The target is the ATP-binding protein of a Corynebacterium ABC transporter, or possibly one domain of it. Such proteins use ATP to power transport across membranes.

Target sequence: MLELTNVTVSFQDGEERRTVLDNINFTAQPGQLTFIVGESGSGKSTLLSIAAGLITPDSGTATLNGREVNDAVRRDHMGMIFQQANLISALNVRDQLLVTDHIRGIKPRKDRADELLATVGLDGLGDRDMQALSGGQRQRVGIARALMGSPELILADEPTAALDSDRSHEIVALLRRLVDEHGVACGFVTHDRSLISTTDEVFEMDEHTPSFA

The site spans helices, strands and loops, and the starting 69-residue minibinder meets it with two helices and a loop.

Starting binder: MYEALVRILRIILKIFEEKGKFDEVVEEIEDFYPWLYFHFGDDEDDPEEFFELFKKLLKELIKEFKKKR

Computed backbone of the complex, before any changes:
């Protein structure tokens, strides 16, 4: 479970400090999507950065399964999915996943990579070049890459914004199923409310709407 | 973290070289930088300063690879 408790963050804006998050309480439970919605500039990126341990809040705490979020917790227990898949163009599909093992300093796990590719609907495509994949397929690679380290938390930053509506709903359905099956907490940032199911958790970033934990 | 970043960049550069795309890696940095920043960023680093450090490091490693010619 990801838990932000009374988190306040301010930044220098010219000569003044501007508060971006003010006593925010946020939770993401394992096994389900927690959507984070709001307008541009509402603090969604700041919330993700706190959850990832890339920013230390001015006050309050961020914990993942009872551990204070920091660089080590991020590296060992988190995965991230980006709006652009952010794949390395020279790597084939399988190597996109295997590079995560190199980052962790372990021997590349080809069998795990192939298993995760099959899980995201890319069975048999491990040797393909990135140029041969559609946008939706590239995002599926990004999801598989995020799962390689067996994370406790996935953070997804507008992961469907570059896709059409049908592909976007397919990616969300896939991700909803995978986080349930793996017992993973997931914070899903989007401006597209049509992706949200009635059974999903929703956190509103709108500066005029109070947020609920 | 600097040692791990250098090691990963050497692996990436080797793959670009093997694919015949070695000279394209600097131009493609923005495509994969956010993913690397997630792994190697620090809460004490300015993201823009980290990006410039990353580009400088990559260029130095490219020079190393070209010396082997």

On the target, Phe82, Val99 and Ile103 offer nonpolar surface, flanked by the Asn86 to Leu91 loop on one side and Leu54, Asp71 and Arg74 on the other. Every mutation is in the binder, and each mutant is made from and compared with the best design so far. All structures and binding changes described here are computed predictions, not experimental observations.

## Mutant 1: position 28

Glutamate 28, which hydrogen-bonds to target Ser89 from the second helix, is changed to glutamine. Predicted binding is essentially unchanged, and the starting design stays. Glutamine rests against Ser89 and hydrogen-bonds to the target's Ala90 backbone, suggesting that the negative charge is dispensable.

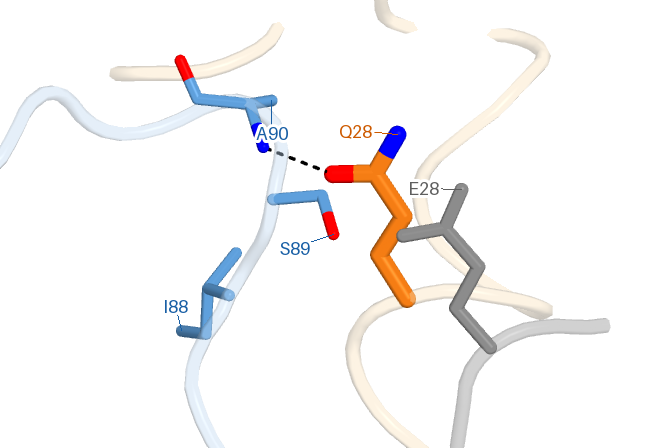
Glutamate 28 (gray) to glutamine (orange), with target residues Ile88, Ser89 and Ala90 (blue). These views use one predicted model apiece and draw its polar contacts as dashes; a bond that most other predictions lack is treated as absent in the text.

## Mutant 2: positions 35 and 38

The second helix has tryptophan 35 changed to alanine and phenylalanine 38 to leucine. The tryptophan contacts target Phe82, Val99, Ile103 and Arg145, while the phenylalanine lies against Arg74 and Met78 to Met80. The modelled interaction gets much weaker, and the mutant is dropped. No reliable binding arrangement emerges. Removing two aromatic rings probably costs much buried surface, though their shares cannot be separated.

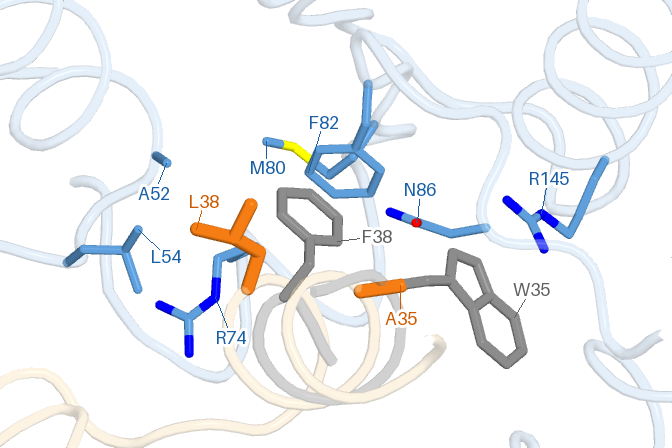
Tryptophan 35 to alanine and phenylalanine 38 to leucine, with target Arg74, Met80, Phe82 and Arg145.

## Mutant 3: positions 19, 31 and 41

This mutant changes lysine 19 to tryptophan, aspartate 31 to asparagine and glycine 41 to glutamate. The lysine touches target Ala90 from the first helix, while the other two form backbone hydrogen bonds with Asn86 and Arg74, respectively. The combination is predicted to weaken binding and is not kept.

Both backbone bonds survive, and the tryptophan reaches target Leu91 and Asp95. The glutamate forms a salt bridge with Arg74 but sits near the like-charged Asp71, which may offset that gain.

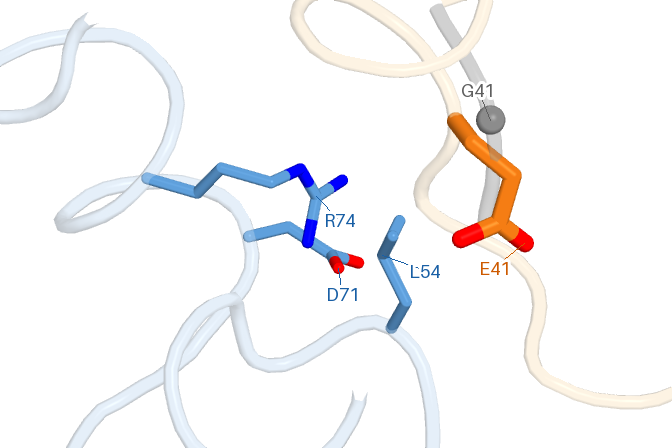
Glycine 41 to glutamate, with target Leu54, Asp71 and Arg74.

## Mutant 4: position 19

Lysine 19, lying against target Ala90, is changed to arginine. The mutation is predicted to be tolerated without benefit, so the starting design remains. Arginine forms a salt bridge with target Asp95, perhaps worth little because water competes for both charges.

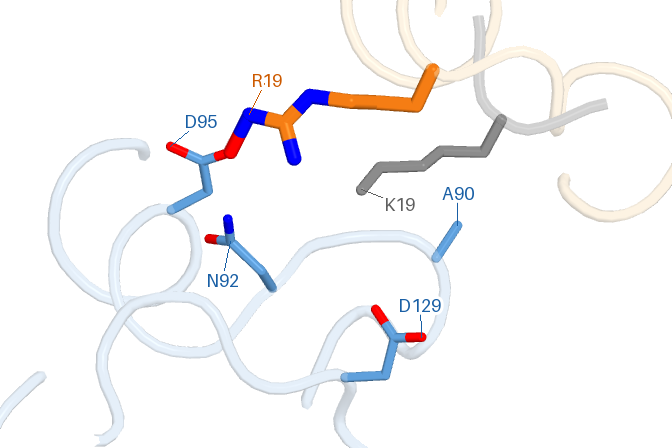
Lysine 19 to arginine, with target Ala90, Asn92 and Asp95.

## Mutant 5: positions 19, 32 and 34

The mutations are lysine 19 to leucine, phenylalanine 32 to tyrosine and proline 34 to alanine. The original residues contact, in turn, target Ala90, Ile88, and the pair Phe82 and Asn86. The predicted effect is negative, and the mutant is set aside. Its placement on the target is uncertain, so explanations are tentative: a hydroxyl may suit Ile88 poorly, or losing proline may alter the second helix.

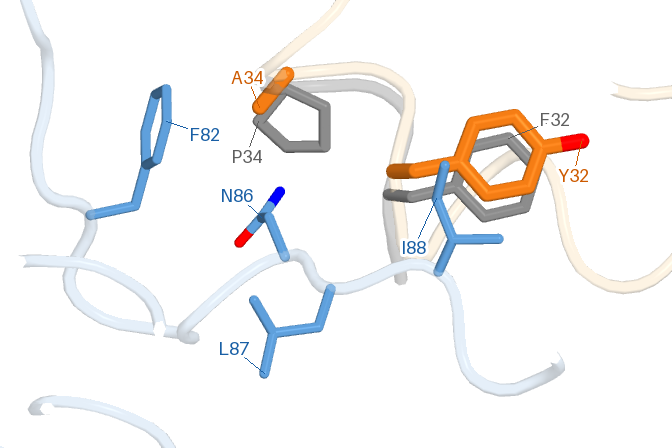
Phenylalanine 32 to tyrosine and proline 34 to alanine, with target Phe82, Asn86 and Ile88.

## Mutant 6: position 28

Glutamate 28, the hydrogen-bond partner of target Ser89, is changed to threonine. The modelled interaction gets stronger, making this the best design so far.

Threonine sits against target Ser89 and Ala90. The first helix also rearranges its contacts: binder Phe16 gains target Leu91 and binder Lys19 pairs with Asp95, while binder Arg7 and Ile8 lose His102. Since glutamine made no difference, threonine's compact shape probably matters more than removal of the charge.

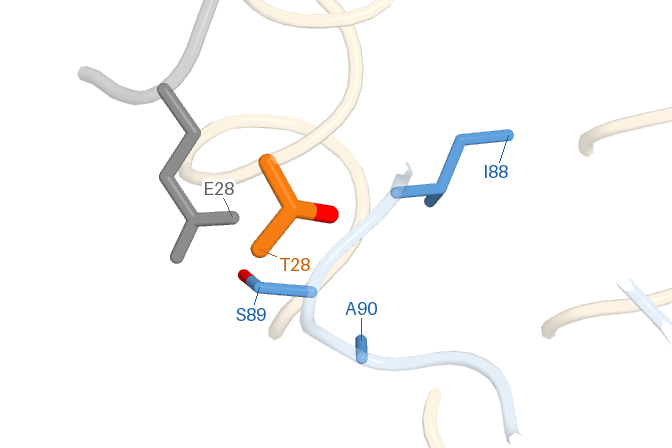
Glutamate 28 to threonine, with target Ile88, Ser89 and Ala90.

## Mutant 7: positions 8 and 19

In the first helix, isoleucine 8 is changed to asparagine and lysine 19 to leucine. The isoleucine rests on target Ile103, and the lysine pairs with Asp95. The pair is predicted to be highly damaging and is discarded. Asparagine still meets Ile103, while leucine only grazes target Leu91. A polar amide against a nonpolar side chain is a plausible cost, but neither mutation is isolated.

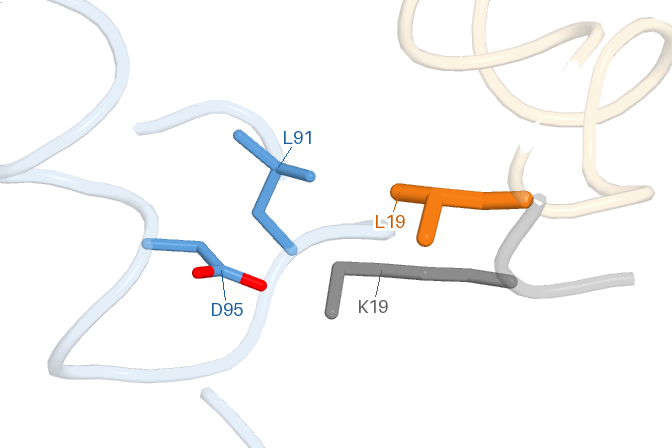
Lysine 19 to leucine, with target Leu91 and Asp95.

## Mutant 8: positions 29 and 38

Here isoleucine 29 is changed to valine and phenylalanine 38 to methionine. The isoleucine touches target Ile88, and the ring lies among Ala52, Arg74 and Met78 to Met80. Predicted binding is far weaker, so the Thr28 design stands. The complex cannot be modelled with confidence. As with mutant 2, loss of the ring at 38 is a suspect, though again it accompanies another mutation.

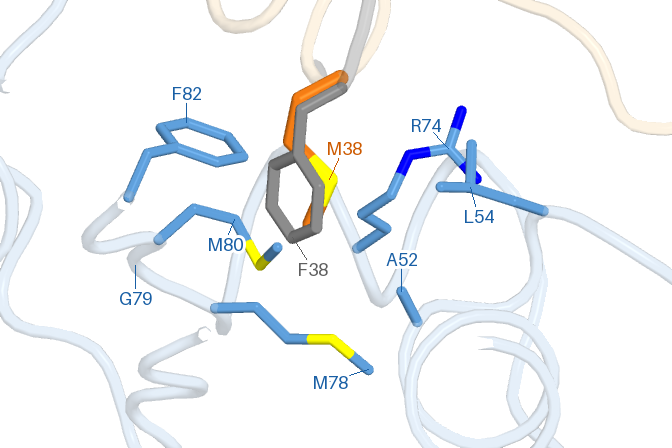
Phenylalanine 38 to methionine, with target Ala52, Arg74, Met78 and Met80.

## Mutant 9: positions 8 and 39

Isoleucine 8, against target Ile103, is changed to valine, and histidine 39 to methionine. The histidine only skims target Arg74, Arg75, Met78 and Arg104. These mutations are predicted to weaken binding and are not adopted. Valine keeps Ile103 and methionine settles against Arg75, but binder Glu24 and Thr28 lose target Ala90, and binder Phe38 loses Ala52. The binder may therefore sit less snugly overall.

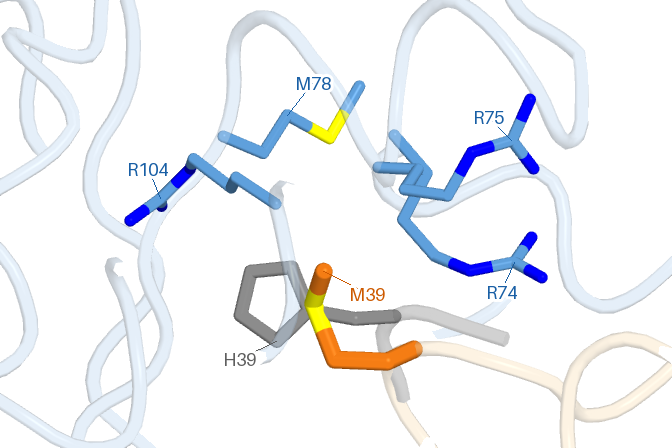
Histidine 39 to methionine, with target Arg74, Arg75, Met78 and Arg104.

## Mutant 10: position 35

Tryptophan 35, surrounded by target Phe82, Thr100, Ile103 and Arg145, is changed to phenylalanine. The modelled interaction gets weaker, and tryptophan is retained. Phenylalanine keeps those partners and adds Val99, but the first helix loses contacts with target His102 and Leu91. The smaller ring probably fills the space less well.

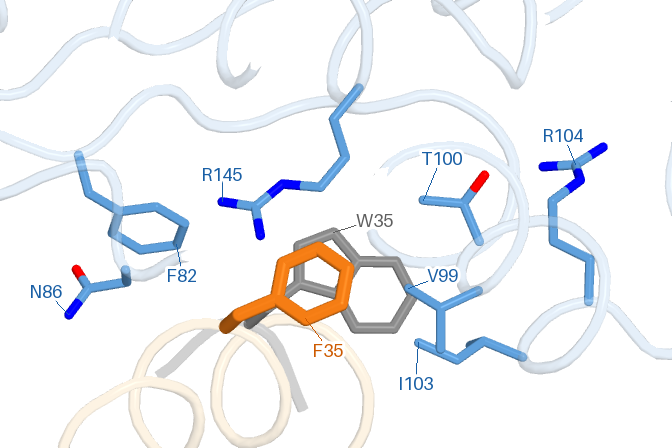
Tryptophan 35 to phenylalanine, with target Phe82, Val99, Thr100, Ile103 and Arg145.

## Mutant 11: positions 7, 31 and 42

This mutant combines arginine 7 to glycine, aspartate 31 to tyrosine and aspartate 42 to asparagine. Arginine hydrogen-bonds to the target's Ile103 backbone, binder Asp31 makes a backbone bond with Asn86, and binder Asp42 lies near the like-charged Asp71. The predicted effect is negative, leaving the best design so far unchanged.

Tyrosine keeps the backbone bond and lies against target Gln84, Asn86 and Leu87, while asparagine removes the charge opposition. Glycine has no lasting target contact and tends to destabilize helices, which may outweigh those gains.

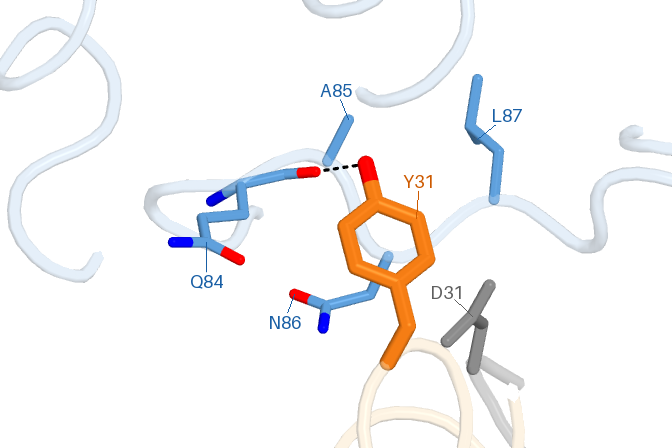
Aspartate 31 to tyrosine, with target Gln84, Asn86 and Leu87.

## Mutant 12: positions 4, 19 and 24

The mutations are alanine 4 to arginine, lysine 19 to isoleucine and glutamate 24 to glutamine. Alanine has no consistent target partner, lysine pairs with target Asp95, and glutamate touches Ala90. The set is predicted to be advantageous, and all three are carried forward.

The contacts do not explain this. Arginine sits near the like-charged target Arg75, isoleucine and glutamine make only glancing contacts, and the Asp95 salt bridge disappears. That bridge therefore seems optional.

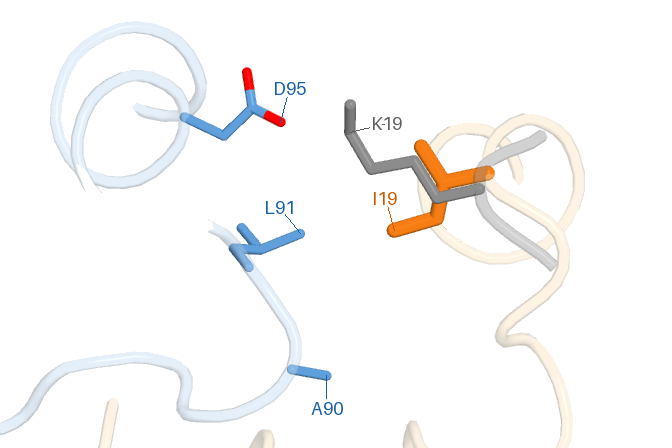
Lysine 19 to isoleucine, with target Ala90, Leu91 and Asp95.

## Mutant 13: positions 32 and 34

Phenylalanine 32 is changed to tryptophan and proline 34 to asparagine. The phenylalanine contacts target Ile88, Val99 and Ile103, and the proline meets Phe82 and Asn86. Predicted binding is much weaker, and neither mutation is kept.

Both new residues retain these partners, and asparagine adds a hydrogen bond to Asn86. However, binder Ile29 loses target Ile88 and binder Phe38 loses Leu155. Extra bulk or the missing proline may unsettle the second helix.

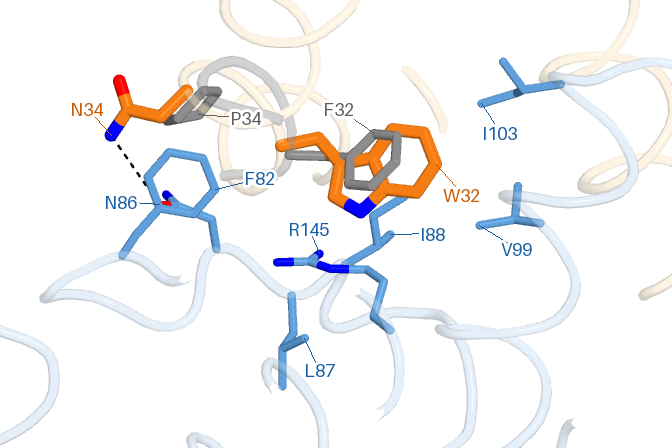
Phenylalanine 32 to tryptophan and proline 34 to asparagine, with target Phe82, Asn86, Ile88, Val99 and Ile103.

## Mutant 14: position 35

Tryptophan 35 to phenylalanine is now tested in the mutant 12 background, where the tryptophan still contacts target Phe82, Thr100, Ile103 and Arg145. It is predicted to weaken binding greatly, so tryptophan stays. Phenylalanine reaches the same residues, but binder Ile12, Ile29 and Phe38 lose nonpolar contacts. Together with mutant 10, this suggests that the larger ring helps seat the whole interface.

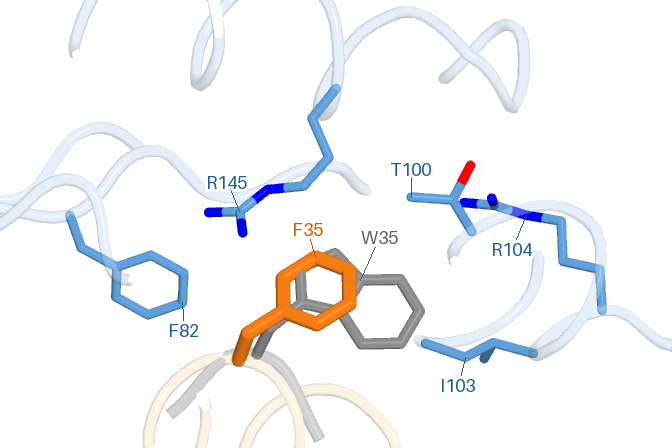
Tryptophan 35 to phenylalanine, with target Phe82, Thr100, Ile103 and Arg145.

## Mutant 15: position 16

Phenylalanine 16, which covers target Ile88 and Ala90 from the first helix, is changed to valine. The mutation is predicted to be damaging and is dropped. Valine reaches only Ala90, and binder Ile29 also loses Ile88. New contacts, including a salt bridge from binder Lys21 to target Asp129, apparently cannot replace the ring's packing.

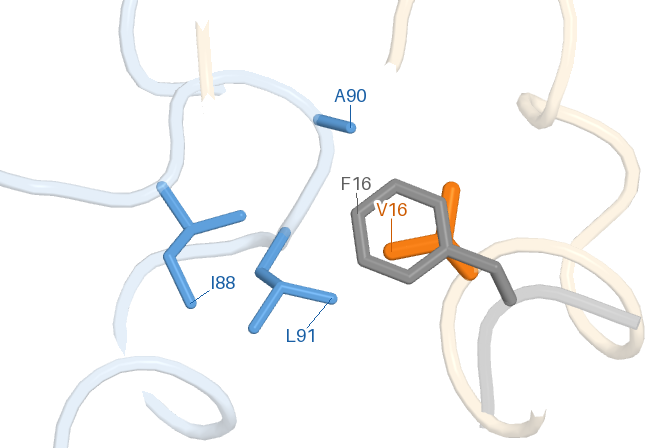
Phenylalanine 16 to valine, with target Ile88, Ala90 and Leu91.

## Mutant 16: positions 19 and 43

Isoleucine 19, which brushes target Ala90 and Leu91, is changed to arginine, and aspartate 43 to glutamate. This loop aspartate touches target Leu54, hydrogen-bonds to Thr56 and makes a backbone bond with Asp71, whose charge lies close to its own. Predicted binding is stronger, and this becomes the best design so far.

Arginine lies along target Leu91 and forms a salt bridge with Asp95. Glutamate rests on Ile55 and Thr56, adds a hydrogen bond to the Thr56 backbone and keeps the earlier bonds. Its extra length appears to carry its charge away from Asp71. Either mutation could account for the gain.

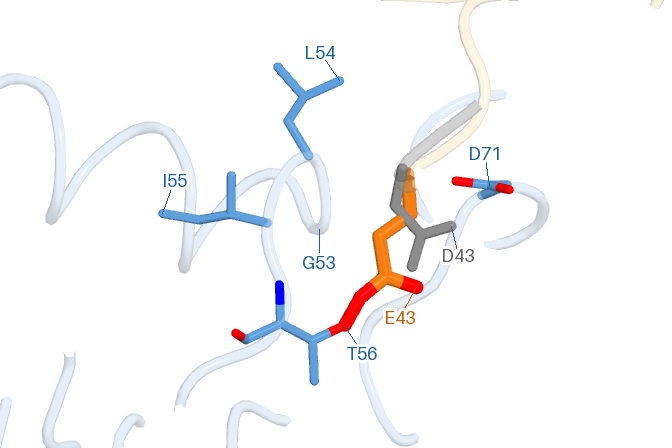
Aspartate 43 to glutamate, with target Leu54, Ile55, Thr56 and Asp71.

## Mutant 17: positions 24, 39 and 42

This mutant changes glutamine 24 to glutamate, histidine 39 to methionine and aspartate 42 to serine. Glutamine touches target Ala90, histidine lightly contacts the region around Arg75, and aspartate neighbors Asp71. The modelled interaction gets weaker, so mutant 16 is retained.

Glutamate keeps Ala90, methionine meets Arg75, and serine makes only faint contacts. Binder Ile29, Pro34 and Phe38 each lose a nonpolar partner, which may outweigh the relief of repulsion with Asp71.

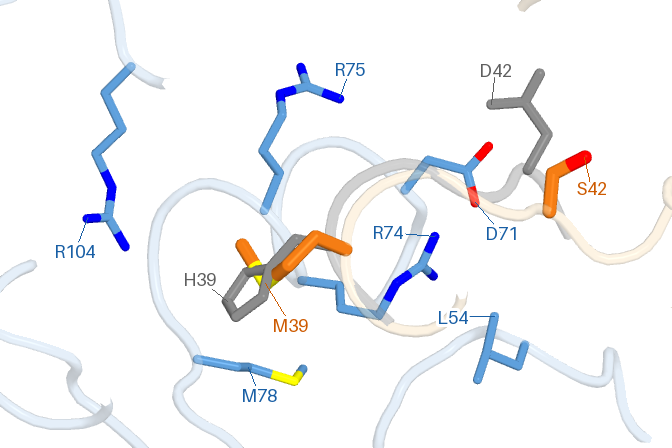
Histidine 39 to methionine and aspartate 42 to serine, with target Asp71, Arg74 and Arg75.

## The resulting design

Mutant 16 is the best overall, with a confidently modelled interface and predicted binding far stronger than at the start. It differs from the starting binder at Arg4, Arg19, Gln24, Thr28 and Glu43.

Final binder: MYERLVRILRIILKIFEERGKFDQVVETIEDFYPWLYFHFGDEEDDPEEFFELFKKLLKELIKEFKKKR

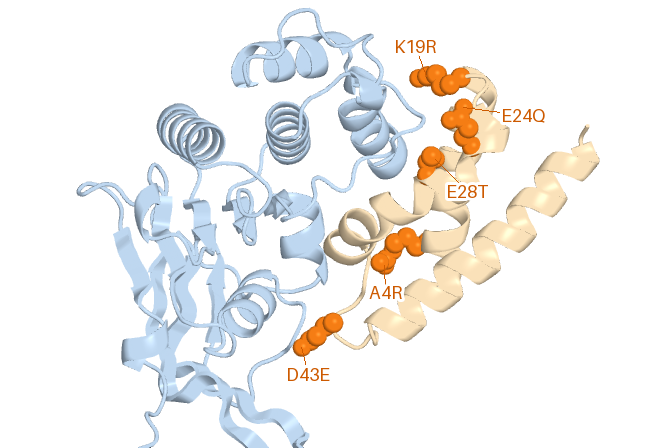
The whole final complex, with the target in pale blue, the binder in pale orange and side chains that differ from the start as orange spheres.

## What this target wants

The predictions favor large nonpolar side chains at the center of the interface. Single mutations support binder Trp35 against target Phe82, Ile103 and Arg145, and binder Phe16 over the Ile88 to Leu91 loop. Combined mutations suggest, less firmly, keeping binder Ile8 against Ile103, Phe32 and Pro34 in the second helix, and Phe38 against Met78 and Met80.

Around this core, the predictions favor a compact threonine at binder position 28 beside target Ala90. They also favor, as a pair, an arginine at 19 reaching target Asp95 and a glutamate at 43 hydrogen-bonding to Thr56.

They disfavor shrinking the aromatic residues, and every mutant that replaces binder Pro34 or His39 is predicted to bind more weakly, although always alongside other changes. An added salt bridge or a removed repulsion does not reliably improve predicted binding, especially when nonpolar packing is lost with it.